User: The target is damage-inducible protein DinB, from the FCB group.

Target sequence: MTLADRYRRWFEFEQDAHARVLASLDTVSLKNRDEQAFLESVELYAHMMSARLFWLYRFGVTELGPKGLFPTGVSLEELEDVAADTHATWADYLDRLDQAELDRIFEYKSEEGEVYSNSVEDILTQLFHHSAYHRGQIASRLKSLGGTPEPTDFVFWARTQVG

Starting binder sequence: SRFPLLGEPIDQADARAIYRRSGLPLRVWGYPDPEDDSEFQFLLISYEGEDYIAVLEFGTSDLSVYPATPEVLERLRAFLGVR

Here is the predicted structure of the unmutated complex.
């Protein structure tokens, strides 16, 4: 297993995790879907997708970035399409992922004039942690609304039943 | 041109073909514009044995492509403050 194969495997996990979160949003009763906690959960989900598209744009892989990092007014139905499109775009990129791409450097100048750099590998790692962070925020909000958030622990996805 | 240091851009139709057929970029530099909320990406790309600089602006579909001569690359690195 190459290092690139590890990131493809992590992406496979996250496709499952994101689908489970989307299903969890659907467990909230219609009467609670205008509550602030529900609206924030939808926005956090949309933010996870926007962050993934933003970084593909920053990698120079896509010509057009997301319309914004923190979209508002997105419906639950729209999230299904956004997630499908985001995952398809990422799958295409990951098919071309190899060690040279993982080592590729994104350099940038801050507004203060400082120069920073990140490897593509560091950003892939960041996206994994970033999504886990926001899935936790969503799960907590859904529980407060009487929803039934599914667990999205990596170990539950990765484990093999023996016996 | 927003970035006169890059010289004259390649014609738009050719620019898009070069960008779309170049594959993964060799290098990417990010540049937030201090004058507004825009952010630019400068991509070193290769197509049919020639190097180019593609420029993308966050939030738009704007694309410009320039030949990546040694002189252009030197000016770009100086502008960005990078090696």
């Amino acid at each position: 297993m190459t290092l690139a194969d590890r990131y493809r495997r992590w992406f496979e996990f996250e496709q499952d995790a994101h689908a489970r979160v989307l299903a969890s949003l659907d467990t909230v009763s219609l009467k609670n879907r205008d509550e602030q906690a529900f609206l924030e959960s939808v926005e956090l989900y949309a933010h996870m997708m926007s962050a993934r598209l933003f970084w593909l744009y920053r990698f120079g892989v896509t010509e057009l970035g997301p319309k914004g990092l923190f979209p508002t007014g997105v419906s639950l139905e729209e999230l299904e399409d956004v997630a499908a499109d985001t995952h398809a775009t990422w799958a295409d990129y990951l098919d071309r992922l190899d060690q040279a791409e993982l080592d590729r450097i994104f350099e940038y100048k801050s507004e203060e004039g400082e120069v920073y750099s990140n490897s593509v590998e560091d950003i892939l790692t960041q996206l994994f942690h970033h999504s886990a962070y926001h899935r936790g925020q969503i799960a907590s909000r859904l529980k407060s609304l009487g929803g039934t958030p599914e667990p999205t622990d990596f170990v539950f996805w990765a484990r093999t039943q023996v016996g | 041109s927003r970035f006169p240091l890059l010289g004259e851009p390649i014609d738009q139709a050719d620019a898009r073909a070069i960008y779309r057929r170049s594959g993964l970029p060799l290098r990417v530099w990010g540049y937030p514009d201090p004058e507004d909320d825009s952010e630019f990406q400068f991509l070193l790309i290769s197509y049919e044995g020639e190097d180019y600089i593609a420029v993308l602006e966050f939030g738009t579909s704007d694309l410009s492509v320039y030949p990546a001569t040694p002189e252009v690359l030197e000016r770009l690195r100086a502008f960005l403050g990078v090696r």

All structures and outcomes here are computed predictions, not measurements, and real binding may differ.

What does W29F+E39L+S61A+V82F do to the binder? Its W29 hydrogen-bonds to target E107, E39 forms a salt bridge with target R58, S61 grazes target E63 and L64, and V82 rests on target V115.

Model: The modelled interface deteriorates, so the starting design remains the parent, the one we build on. The mutant has no reliable placement on the target. Losing two polar interactions may contribute, but no single replacement can be blamed.

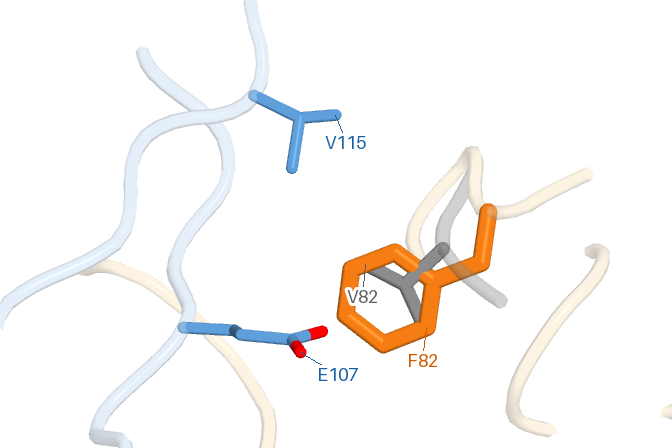
V82F is overlaid on the parent's pose near target E107 and V115, with the old side chain gray, the new one orange and target residues blue. Throughout, dashed lines are the polar contacts of just the one model drawn; the text follows the consensus of the predictions, so the two can differ.

User: What about V28S? In the binder's first strand, V28 lies against target F106 and pairs its backbone with target E107.

Model: The modelled interface is essentially unchanged, and the parent stays. Serine keeps both contacts and adds a hydrogen bond to target R104, which perhaps offsets its smaller nonpolar surface.

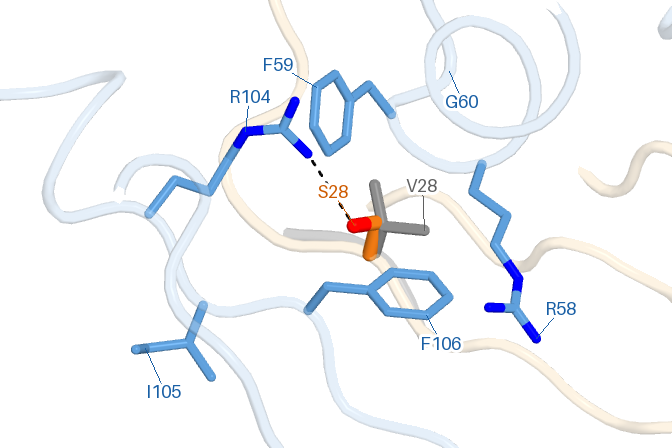
V28S is shown with target R58, F59, G60, R104, I105 and F106.

User: And G30L? On the same strand, G30 makes backbone hydrogen bonds with target E107 and K109.

Model: This mutant is less likely to bind, by the model, and is dropped. No dependable pose emerges. Leucine probably needs more room than the paired strands allow.

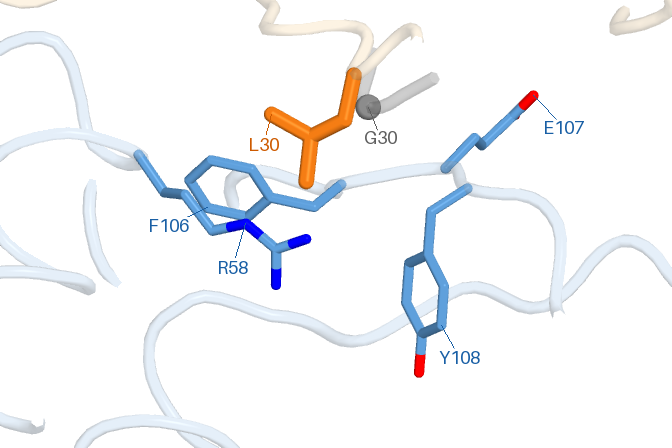
G30L is shown with target R58, F106, E107 and Y108.

User: How does L43R fare? L43, in the binder's second strand, touches target G60.

Model: The modelled interface improves, and this becomes the parent. Arginine still touches target G60, leans on target Y57 and hydrogen-bonds to the backbones of target Y57 and T62. Its long side chain likely reaches carbonyl oxygens exposed where a target helix ends. That apparently outweighs losses elsewhere, including binder R20's salt bridge with target E63.

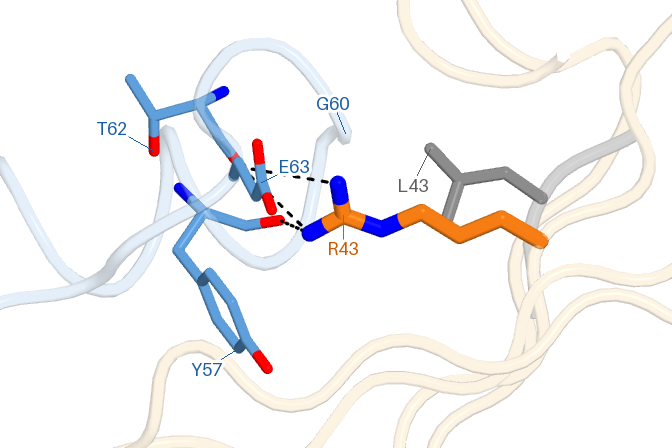
L43R is shown with target Y57, G60, T62 and E63.

User: What happens with R27N+W29I+E39S+R43K? Binder R27 and W29 engage target E107, E39 pairs with target R58, and R43 makes those backbone bonds.

Model: The modelled interface deteriorates sharply, leaving the parent in place. With no trustworthy pose, the cause is uncertain. Two salt-bridging side chains disappear together, and lysine offers fewer hydrogen-bonding options than arginine.

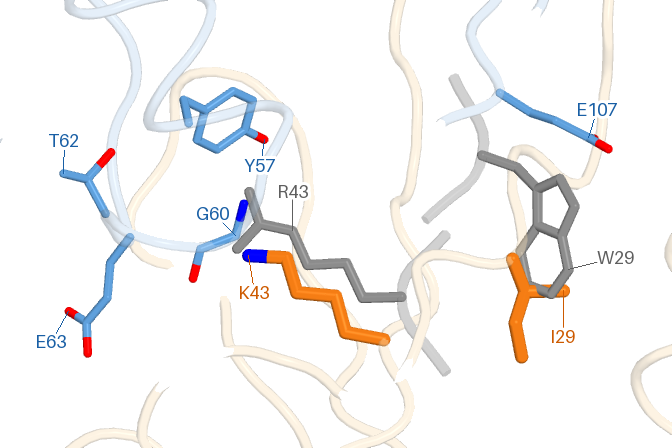
R43K and W29I are shown with target Y57, G60, T62, E63 and E107.

User: What does G30A do at the glycine that pairs with target E107 and K109?

Model: By the model, binding is about as likely as before, so glycine stays. Alanine preserves the backbone bonds and touches target F106 and Y108, while binder Q41 loses contact with target R58. There seems to be room for a methyl group, though no net benefit.

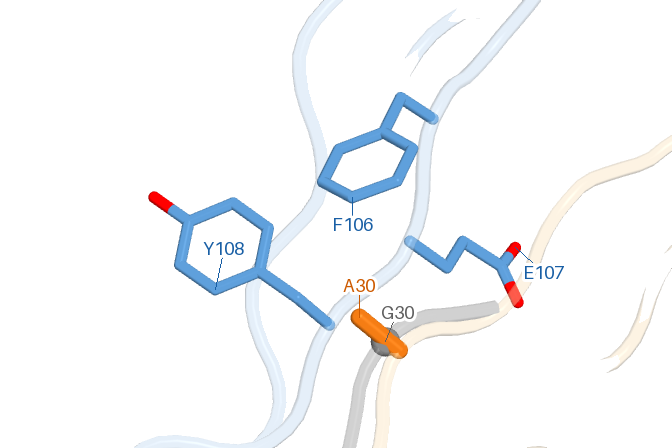
G30A is shown with target F106, E107 and Y108.

User: Consider L24M+R27H. Binder loop residue L24 sits against target V61, and R27, in the first strand, forms a salt bridge with target E107.

Model: The mutant is more likely to bind, by the model, and both replacements carry forward. Methionine keeps the contact with target V61, while histidine hydrogen-bonds to target E107 and lies against it. A compact ring may fit better than a flexible arginine, but either replacement could be responsible.

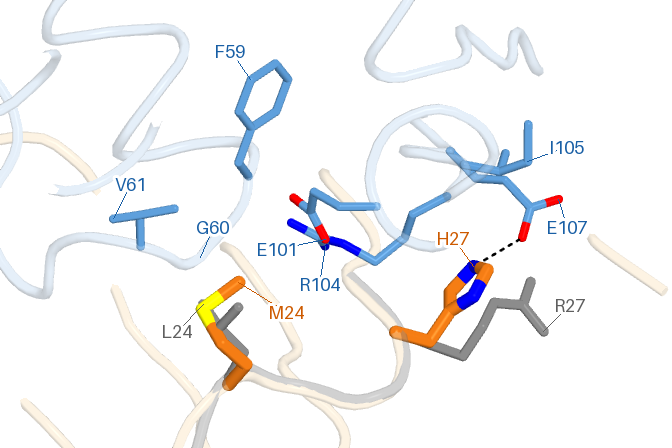
L24M and R27H are shown with target residues including V61, R104 and E107.

User: And L56Y? In the binder's third strand, L56 rests against target E63.

Model: Here the modelled interface deteriorates, and leucine is retained. Tyrosine keeps that contact and adds a hydrogen bond to target E63, but binder Y19 no longer rests on that glutamate. The larger ring may displace its neighbour.

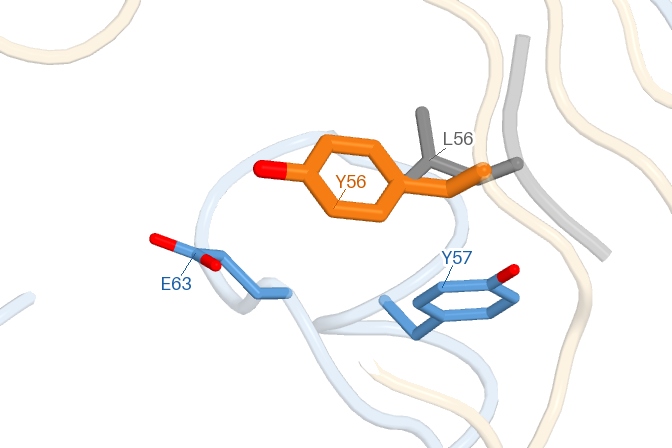
L56Y is shown with target Y57 and E63.

User: What about P32E? P32, in the binder's first strand, touches target K109, S110 and E111.

Model: The modelled interface improves, giving a new parent. Glutamate forms a salt bridge with target R58, contacts target Y108, S110 and E111, and hydrogen-bonds to the backbones of target K109 and E111. Unlike proline, it has a backbone NH available for strand pairing. These gains probably outweigh the nearby negative charges of target E111 and E112 and the loss of binder V28's backbone bond.

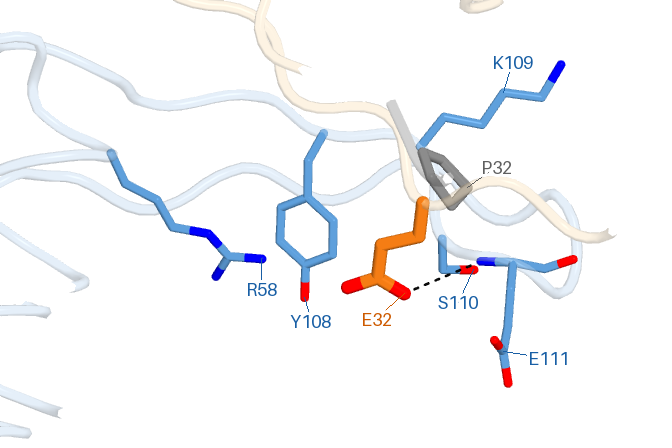
P32E is shown with target R58, Y108, K109, S110 and E111.

User: How does V28L+V82Y compare? Binder V28 lies on target F106, and V82, in the tail, now touches target E107.

Model: It is far less likely to bind, by the model, and is set aside. Leucine loses the packing with target F106, and binder W29 loses its hold on target E107. Tyrosine touches target E107 and V115 and hydrogen-bonds to the backbone of target Y108. Added bulk at either position may disturb the paired strands.

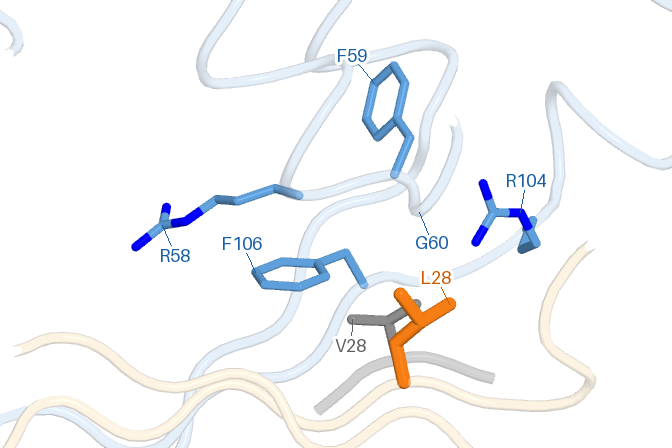
V28L is shown with target R58, F59, G60, R104 and F106.

User: And R43I+L80D? Binder R43 bonds to the backbones of target Y57 and T62, while L80, in the second helix, only brushes target K109 and V115.

Model: The modelled interface deteriorates greatly, so the parent stands. The mutant cannot be placed reliably. Isoleucine cannot make arginine's side-chain hydrogen bonds, and aspartate might unsettle the binder's helix, but their effects are not separated.

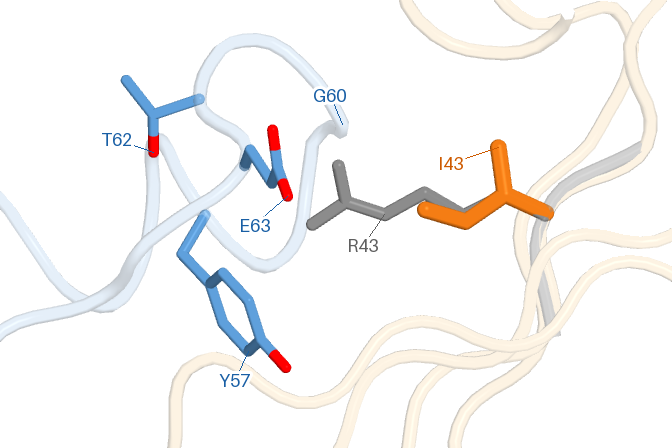
R43I is overlaid on the parent's pose near target Y57, G60, T62 and E63.

User: What does D37G+Q41N+E57I+F58I do? Binder D37 sits near the like charge of target E111. Binder Q41 touches target Y57 and bonds to its backbone, while binder E57 only grazes it. Binder loop residue F58 covers target F54, Y57, G65 and P66.

Model: By the model, this mutant is more likely to bind, and it becomes the parent. Binder I58 keeps phenylalanine's contacts, including a backbone hydrogen bond to target Y57. Binder N41 touches that tyrosine without a hydrogen bond, I57 and G37 make little contact, and E39 gains packing against target R58. Relief of charge repulsion may help, though no replacement is isolated.

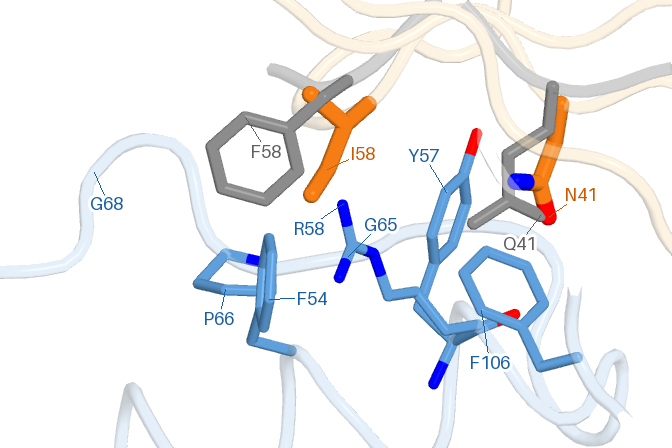
F58I and Q41N are shown with target residues including F54, Y57, R58, G65 and P66.

User: What about V82K, replacing the valine that rests on target E107?

Model: The modelled interface deteriorates markedly, and valine stays. Lysine finds no stable contact despite the glutamate's opposite charge, and binder E39 loses its packing against target R58. A compact nonpolar side chain may settle here more easily than a long charged one.

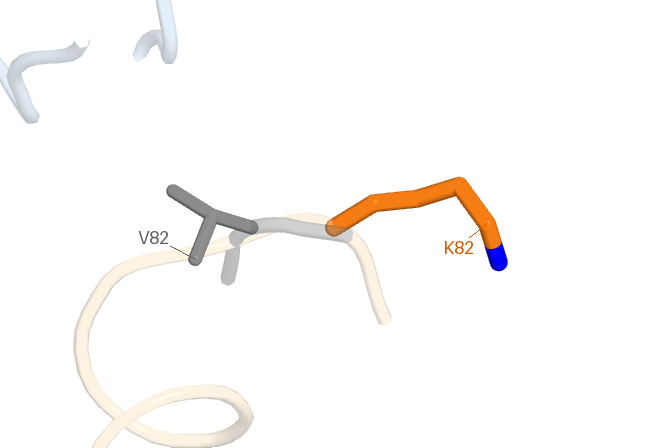
V82K is shown with the parent overlaid on the mutant's pose and no target residue near enough to draw.

User: How about R16I+P25A+E39L+S61L? Binder R16, in the first helix, and E39 form salt bridges with target E63 and R58, respectively. In the binder's loops, P25 touches target G60 and S61 skims target E63 and L64.

Model: Binding becomes much less likely, by the model, and the parent is kept. Binder I16 and A25 have no lasting contacts, while L39 meets target F54 and L61 meets target L64. The new nonpolar contacts apparently fail to repay the lost salt bridges and loop packing.

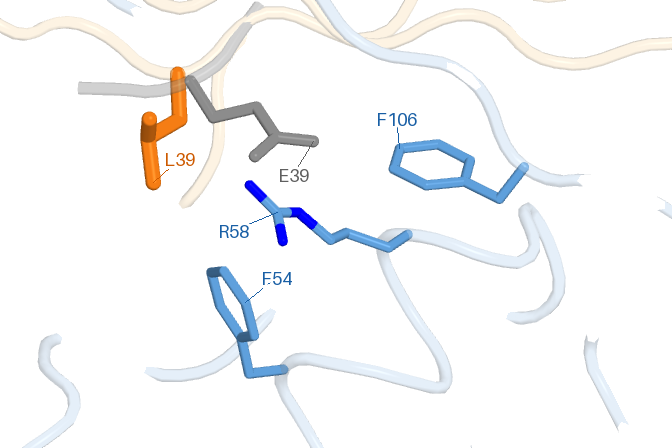
E39L is shown with target F54, R58 and F106.

User: What does G30L do in this parent, where the glycine still pairs with target E107 and K109?

Model: The modelled interface deteriorates severely, so glycine remains. Again there is no credible pose, suggesting that the intervening replacements have made no room for leucine.

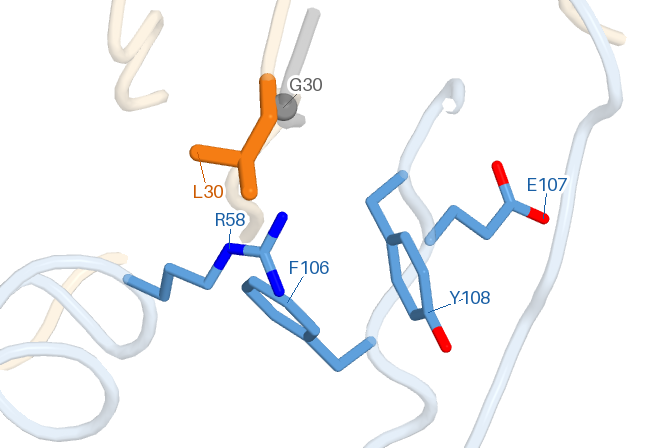
G30L is shown beside target R58, F106, E107 and Y108.

User: And T60N+L80D? Binder loop residue T60 lightly touches target E63 and L64, as L80 does target K109 and V115.

Model: This mutant is far less likely to bind, by the model, and is discarded. It has no reliable placement, and such faint original contacts do not explain why. L80D appears in both this mutant and an earlier unfavorable one, so leucine may support the binder's fold, but it is not tested alone.

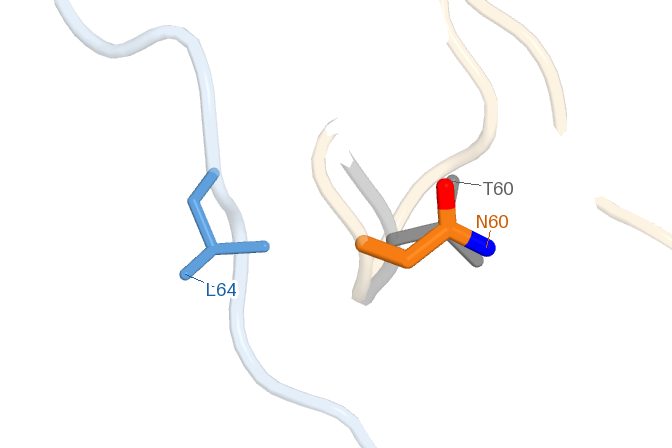
T60N is overlaid on the parent's pose near target L64.

User: What happens with L56Q, at the leucine lying against target E63?

Model: The modelled interface deteriorates steeply, and the parent stays. Glutamine instead touches and hydrogen-bonds to target Y57, while binder R16 loses its salt bridge with target E63, and binder E32 and E39 lose some packing. As with tyrosine, a new hydrogen bond seems a poor trade for leucine's fit.

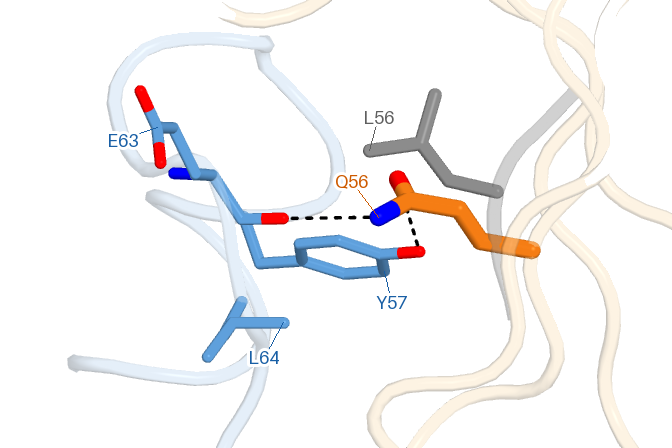
L56Q is shown with target Y57, E63 and L64.

User: Which design is best overall, and what does this target want from a binder?

Model: The best carries L24M+R27H+P32E+D37G+Q41N+L43R+E57I+F58I and is far more likely to bind than the starting design, by the model.

Final sequence: SRFPLLGEPIDQADARAIYRRSGMPLHVWGYEDPEDGSEFNFRLISYEGEDYIAVLIIGTSDLSVYPATPEVLERLRAFLGVR

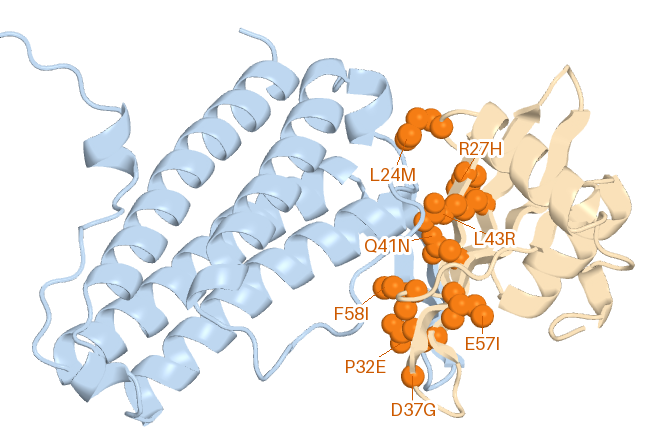
The final complex shows the target in pale blue and the binder in pale orange, with side chains that differ from the start as orange spheres.

The predictions favor a binder strand paired with the backbone of target E107 and K109. Along it, binder position 30 needs glycine or alanine, 28 accepts valine or serine, and glutamate at 32 adds backbone pairing and reaches target R58. Histidine at 27 bonds to target E107, though its benefit is seen only together with methionine at 24.

Around target Y57 and the following loop, they favor arginine at binder position 43 for backbone hydrogen bonds, leucine at 56, and a nonpolar side chain such as isoleucine or phenylalanine at 58. Binder R16 and E39 supply salt bridges to target E63 and R58 that appear worth keeping, although neither is replaced alone.

The predictions argue against bulk at binder position 30, tyrosine or glutamine at 56, and lysine in place of valine at 82. Less certainly, they disfavor leucine at 28, aspartate at 80 and aromatic rings at 82. An added hydrogen bond is not enough by itself, since its value seems to depend on what the surrounding interface gives up.